Researcher: The target is cytochrome c from Gammaproteobacteria: MGQPTASGGTRVVRLFSDPEMIARGARVYRENCARCHGERGEGAPNWRQRGPDGKWPPPPLNGTGHTWHHPLAALRMTIRKGTLAIGGSMPPWKDKLSDEDIDAVIAWFQSQWPDEVYQAWEGIEARARRRASGG

The starting binder is a nanobody: DVQLVESGGGLVQPGGSLRLSCVASGFTFSDYEIGWVRQAPGKGLEWVSEIFNSRIIHYADSVKGRFAISRDNAKNTLYLQMNRLKPEDTAVYYCARGELDYGRIEYAGQGTQVTVSS

In silico complex, binder last:
Amino acid sequence: MGQPTASGGTRVVRLFSDPEMIARGARVYRENCARCHGERGEGAPNWRQRGPDGKWPPPPLNGTGHTWHHPLAALRMTIRKGTLAIGGSMPPWKDKLSDEDIDAVIAWFQSQWPDEVYQAWEGIEARARRRASGG
Amino acid sequence: DVQLVESGGGLVQPGGSLRLSCVASGFTFSDYEIGWVRQAPGKGLEWVSEIFNSRIIHYADSVKGRFAISRDNAKNTLYLQMNRLKPEDTAVYYCARGELDYGRIEYAGQGTQVTVSS
């Protein structure tokens, strides 16, 4: 008896794993976000370059950009406030989407992330929580 | 204090190779994505590459297949292997932390000059 575990790892249980929440997020995303961020969160073409108006285009949300760098509190705040004040192209959503809708959208686009990207984000989120609680 | 110190630049002929290094201090290196931006003469900053770990690595289209980014967290050191260099790769290369693909630099070093010329 010495059979190793096949993958050496356990499937990560994600924070937002409720299928109904993810399905709600998919609907909210399709109706409000997809025309700018792409049907699958792939972002605008040439998203790494400022547009003619000097603003950054919508980045990917599918894990191929830098969205996973930001802890949950920052993701929520960015959607609520938008990015216009900091040189981005996203308008504020706080008056159009409920907090529950915002969390559902986050749930949906995080569900598109490869496991290694989500695992990196978990580390970032854990560090952010330690700072907030241990401060 | 956060410090990033680049080295390894120089003059090289087209088709040649260089390896850049960046030693980091003043933060927990392994917690951050880190990368390279460059500035060609008379141009703005251009993002080149970024790495979080061996499975999360990204490159600008202009360098894919020619440049390889890596890091050694035990040595707090970031690397950029640059192969098949072209004259358009001539620039000052900066090691940087931030949202580099958006041009948002939290910290950067003083840079190291790479010149690709006959």

Where does it sit?

Modeller: Against target helices bearing Trp68, His69, Glu116 and Arg127, and loops bearing Arg48, Trp56 and His66. Numbering is sequential along each chain, not an antibody scheme. All structures and outcomes here are computed predictions, not measurements.

Researcher: Does binding get worse or better with phenylalanine 52 to tyrosine plus arginine 55 to lysine?

Modeller: Most likely neither, by prediction, so the parent sequence stays. Either ring at 52 rests against target Trp68 and Ala120. Lys55 still touches target Glu116, but without arginine's salt bridge.

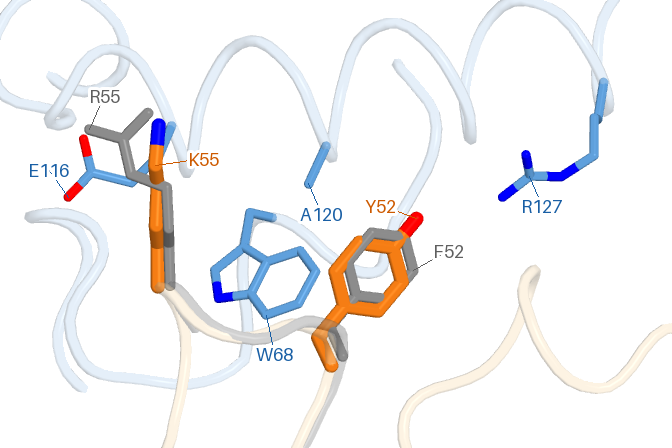
Phenylalanine 52 to tyrosine and arginine 55 to lysine (old gray, new orange), with target Trp68, Glu116 and Ala120 in blue. Throughout, dashed lines are the polar contacts of just the one model drawn; only those that persist from model to model count as bonds in the text.

Researcher: How does glutamate 33 to histidine alter recognition of the target?

Modeller: Predicted recognition worsens. Glu33 lies against target Trp68 and His69 and hydrogen-bonds to the latter. The variant cannot be placed reliably, perhaps because histidine cannot reproduce that bond.

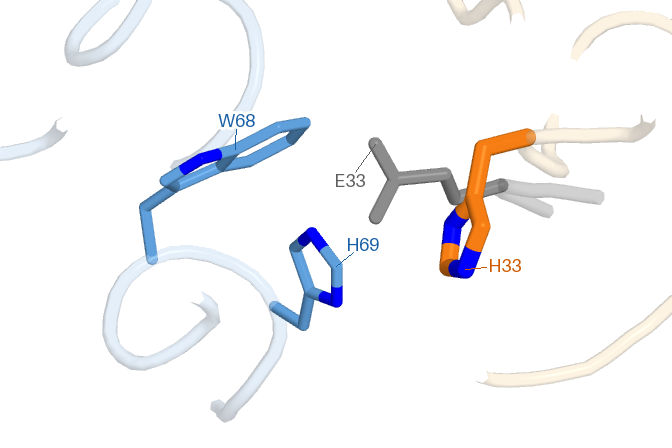
Glutamate 33 to histidine, with target Trp68 and His69.

Researcher: How does aspartate 31 to isoleucine with arginine 55 to tyrosine stack up against the parent sequence?

Modeller: Behind it on predicted binding, with an uncertain pose. Neutral side chains cannot keep the salt bridges from Asp31 to target Arg127 and Arg55 to target Glu116, though neither mutation can be blamed individually.

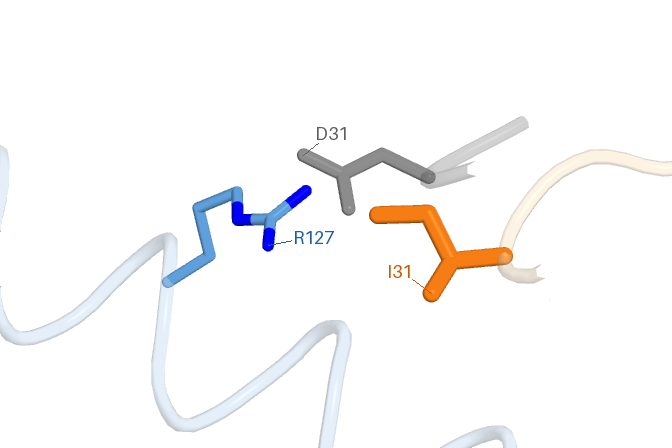
Aspartate 31 to isoleucine, with target Arg127.

Researcher: Is binding worse or better with histidine 58 to arginine?

Modeller: Better, the prediction says, and this becomes the parent sequence. His58 only grazes target Arg48 and Thr64, whereas arginine hydrogen-bonds to the backbone of target Thr64 and Gly65. Reaching that backbone apparently outweighs bringing a positive charge near Arg48.

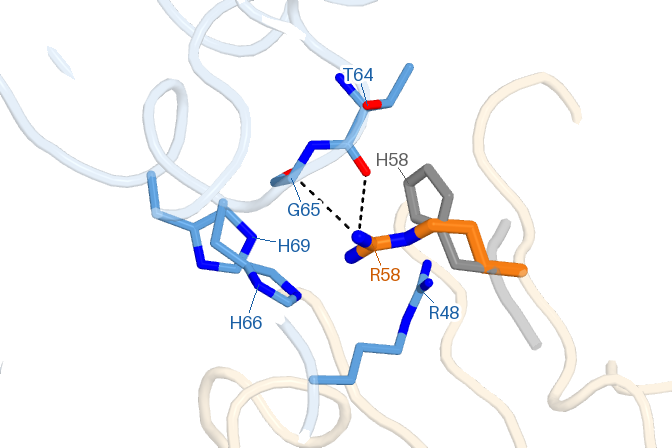
Histidine 58 to arginine, with target Arg48, Thr64 and Gly65.

Researcher: What do tyrosine 32 to glutamate and glutamate 99 to glutamine do to recognition?

Modeller: It is expected to worsen. Position 32 loses its faint contact with target Arg131. Glu99 meets target His66 and hydrogen-bonds to His70, while glutamine merely brushes His69 and His70. Binder Tyr102 also loses its hold on target Pro57 and Pro59, so the disturbance seems to spread along the binder's loop.

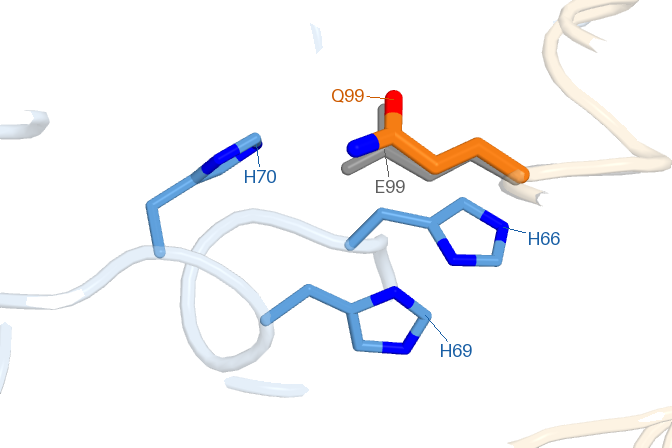
Glutamate 99 to glutamine, with target His66, His69 and His70.

Researcher: Where does glycine 98 to serine with tyrosine 102 to arginine stand against the parent sequence?

Modeller: Far ahead on predicted binding, and both are carried forward. The local contacts don't explain it: Ser98 only skims target His66 and His69, and Arg102 trades tyrosine's packing and hydrogen bond for light contact with target Trp47 and Trp56. However, binder Glu50 replaces Asp101 as the salt-bridge partner of target Arg48, which may reflect a better overall fit.

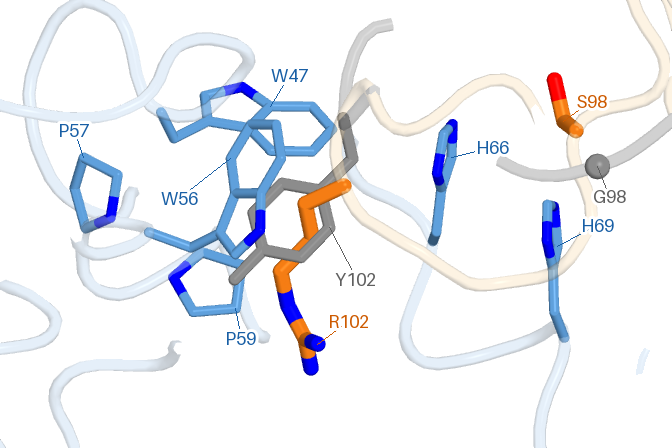
Glycine 98 to serine and tyrosine 102 to arginine, with target Trp47, Trp56, His66 and His69.

Researcher: Do phenylalanine 52 to tyrosine and arginine 104 to serine make binding worse or better?

Modeller: Better, as modelled, and both join the parent sequence. Tyr52 keeps the contacts with target Trp68 and Ala120, while position 104 gives up a marginal one with target Trp56. Binder Ser98 settles against target His66, and binder Arg55 loses its salt bridge. Neither mutation clearly accounts for the gain.

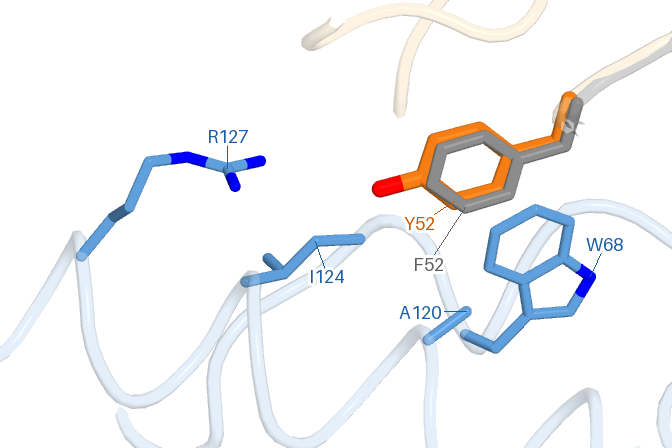
Phenylalanine 52 to tyrosine, with target Trp68 and Ala120.

Researcher: How does recognition respond to glutamate 50 to tryptophan plus arginine 55 to histidine?

Modeller: It worsens sharply in the prediction, leaving no dependable pose. Glu50 pairs with target Arg48 and hydrogen-bonds to target His66, a polar setting that probably suits a bulky, neutral indole poorly. Arg55's contacts with target Glu116 and Gln119 are also at stake.

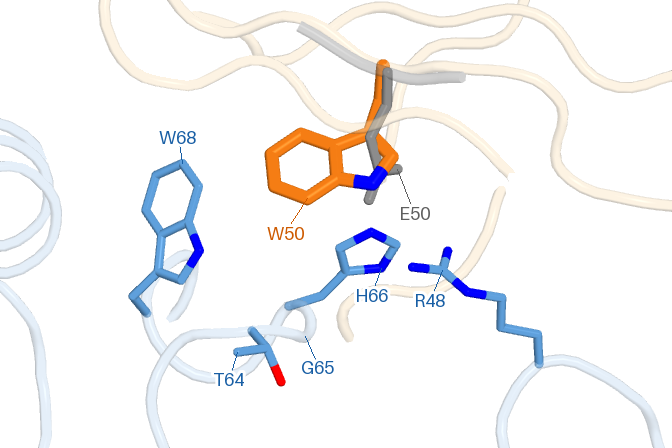
Glutamate 50 to tryptophan, with target Arg48 and His66.

Researcher: How does aspartate 101 to proline compare with the parent sequence?

Modeller: Roughly level on predicted binding, so it isn't kept. Asp101 now only grazes target Pro59 and His70, and proline only grazes target Trp56, suggesting a peripheral position. Binder Ser98 gains a backbone hydrogen bond to target His66 without evident benefit.

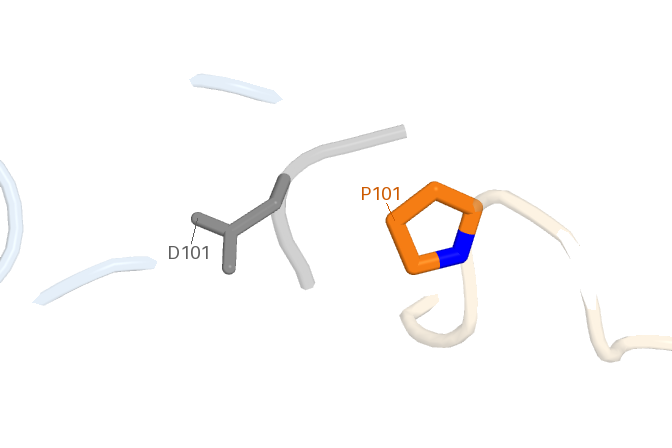
Aspartate 101 to proline, with the old binder overlaid on the new pose.

Researcher: Would binding be worse or better with arginine 55 to lysine and serine 98 to glycine?

Modeller: Much worse, by prediction. Lys55 lacks the hydrogen bond to target Gln119, and Gly98 no longer rests on target His66. Binder Glu50 loses its bonds to target Arg48 and His66, and binder Trp47 leaves Arg48. New contacts from binder Glu99 and Asp101 evidently don't compensate.

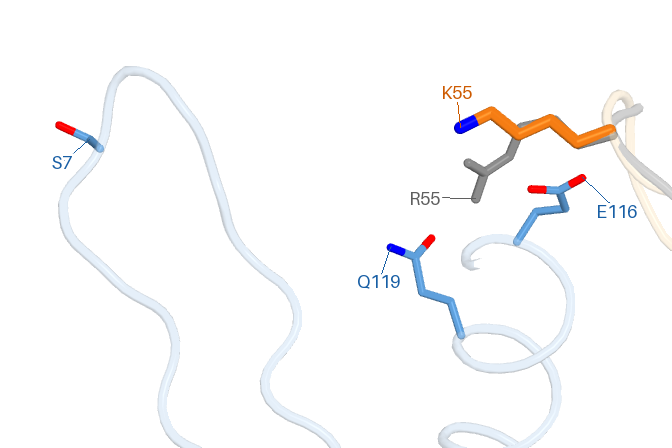
Arginine 55 to lysine, with target Glu116 and Gln119.

Researcher: How do isoleucine 56 to tyrosine and aspartate 101 to threonine affect recognition?

Modeller: Modelled recognition worsens greatly, and the binder's placement becomes uncertain. Ile56 nestles among target Trp68, Glu116 and Val117, where tyrosine may be too large. Position 101 tolerates proline, so suspicion falls on 56, though that mutation isn't isolated.

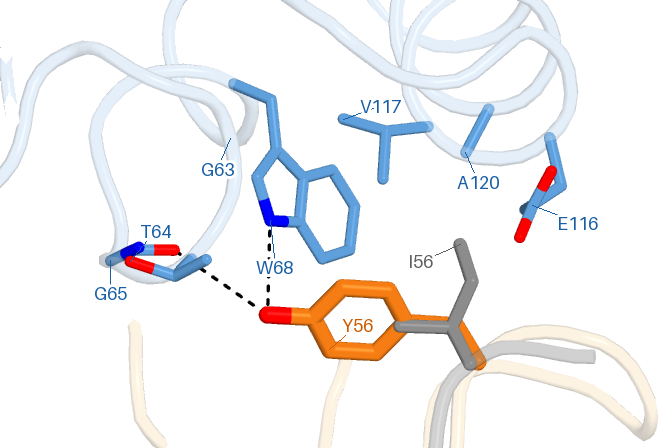
Isoleucine 56 to tyrosine, with target Trp68, Glu116 and Val117.

Researcher: How does arginine 55 to lysine alone stack up?

Modeller: About level with the parent sequence on computed binding, so arginine stays. Lysine still lies against target Glu116, and the bond to target Gln119 appears dispensable. That points to losing binder Ser98 as the trouble in the earlier pair, at least alongside lysine.

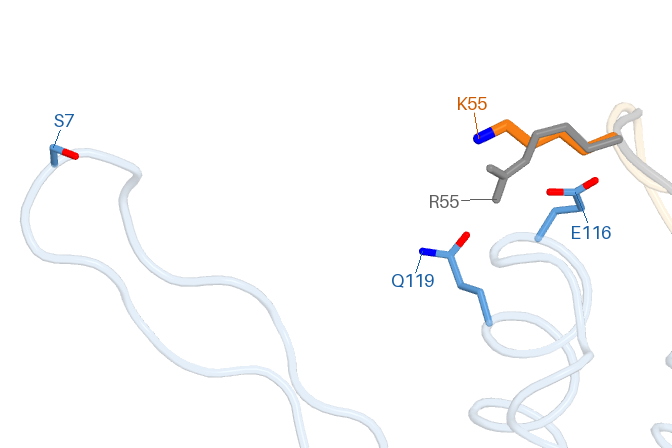
Arginine 55 to lysine, with target Glu116 and Gln119.

Researcher: Does binding get worse or better with tyrosine 52 to phenylalanine plus aspartate 101 to arginine?

Modeller: Neither is expected, and the parent sequence stands. Phenylalanine covers target Trp68 and Ala120 as tyrosine does, so the hydroxyl looks optional. Arg101 leans on target Trp56 and binder Ser98 adds a backbone hydrogen bond to target His66, with no net gain.

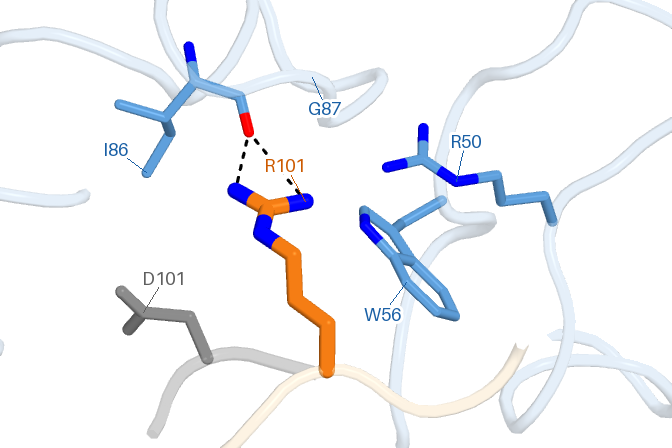
Aspartate 101 to arginine, with target Arg50 and Trp56 and the old binder overlaid on the new pose.

Researcher: How does arginine 58 to histidine change recognition?

Modeller: Predicted recognition worsens. In this parent sequence, Arg58 hydrogen-bonds to the backbone of target Gly63. The shorter histidine hardly reaches target Thr64, and binder Ser98 slips off target His66. This supports the value of a long hydrogen-bond donor here.

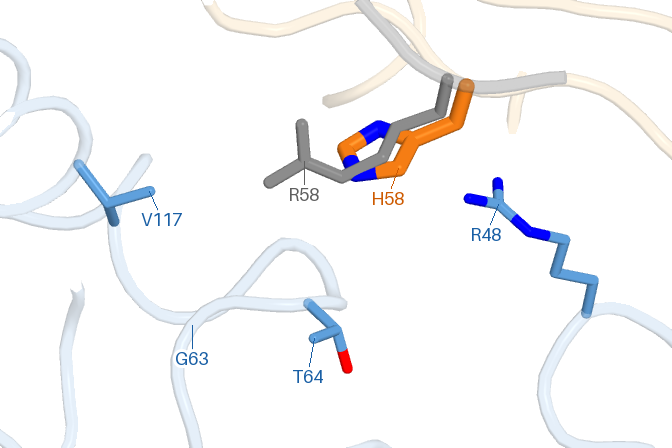
Arginine 58 to histidine, with target Gly63 and Thr64.

Researcher: How does tyrosine 52 to methionine fare against the parent sequence?

Modeller: It falls behind on modelled binding. Methionine keeps target Trp68 but loses Ala120, and binder Ser98 again parts from target His66. A flat ring probably spans this patch better than a flexible chain.

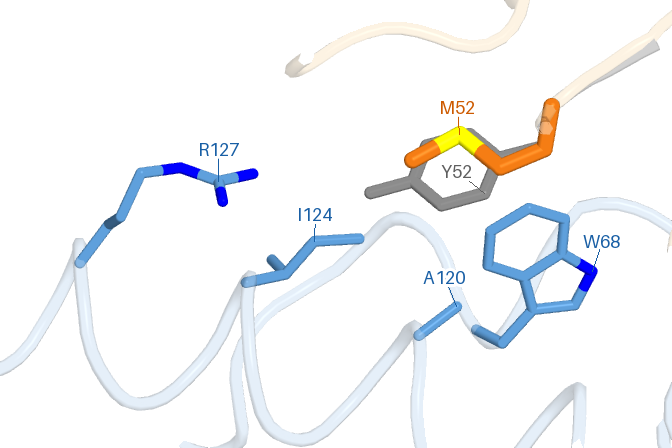
Tyrosine 52 to methionine, with target Trp68 and Ala120.

Researcher: Is binding worse or better with glutamate 33 to leucine?

Modeller: Far worse, the prediction says. Leucine touches target His66 and His69, but loses Trp68 and cannot hydrogen-bond to His69. Binder Ser98 loses its packing too, although Arg55 regains its salt bridge with target Glu116. Since histidine also fares worse, the site seems to favor glutamate's carboxylate.

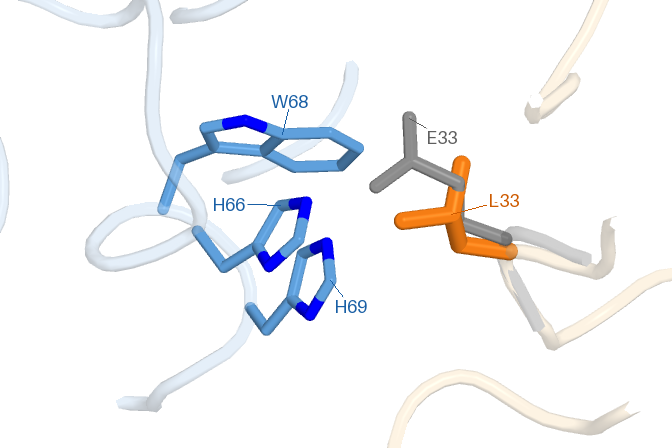
Glutamate 33 to leucine, with target His66, Trp68 and His69.

Researcher: Which design comes out best overall?

Modeller: The one carrying phenylalanine 52 to tyrosine, histidine 58 to arginine, glycine 98 to serine, tyrosine 102 to arginine and arginine 104 to serine. Its predicted binding is far better than the starting design's, and its interface is modelled with confidence.

Its sequence is: DVQLVESGGGLVQPGGSLRLSCVASGFTFSDYEIGWVRQAPGKGLEWVSEIYNSRIIRYADSVKGRFAISRDNAKNTLYLQMNRLKPEDTAVYYCARSELDRGSIEYAGQGTQVTVSS

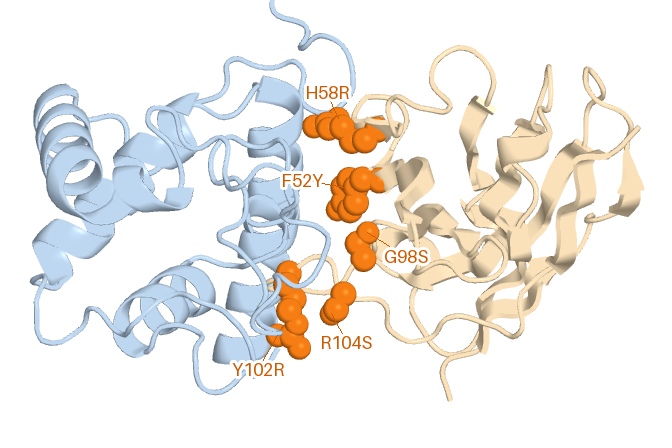
The final complex, with the target pale blue, the binder pale orange and the mutated side chains as orange spheres.

Researcher: What does this target want from a binder?

Modeller: The predictions favor close packing around target Trp68, from an aromatic ring at binder position 52 and a compact hydrophobic isoleucine at 56. Around that, they favor polar partners: Glu33 for target His69, Glu50 for target Arg48 and His66, Asp31 for target Arg127, and Arg58 for the target backbone from Gly63 to Gly65. A small serine at 98 suits target His66. Binder Arg102 ends up against target Trp56, with a backbone hydrogen bond to His66, though its own contribution is never isolated.

There is latitude for lysine at binder position 55 and for proline or arginine at 101. The predictions disfavor histidine or leucine at 33, methionine at 52 and histidine at 58. With less certainty, because the mutations come in pairs, they also argue against bulky rings at 50 or 56, glycine at 98, and removing the acids at 31 or 99.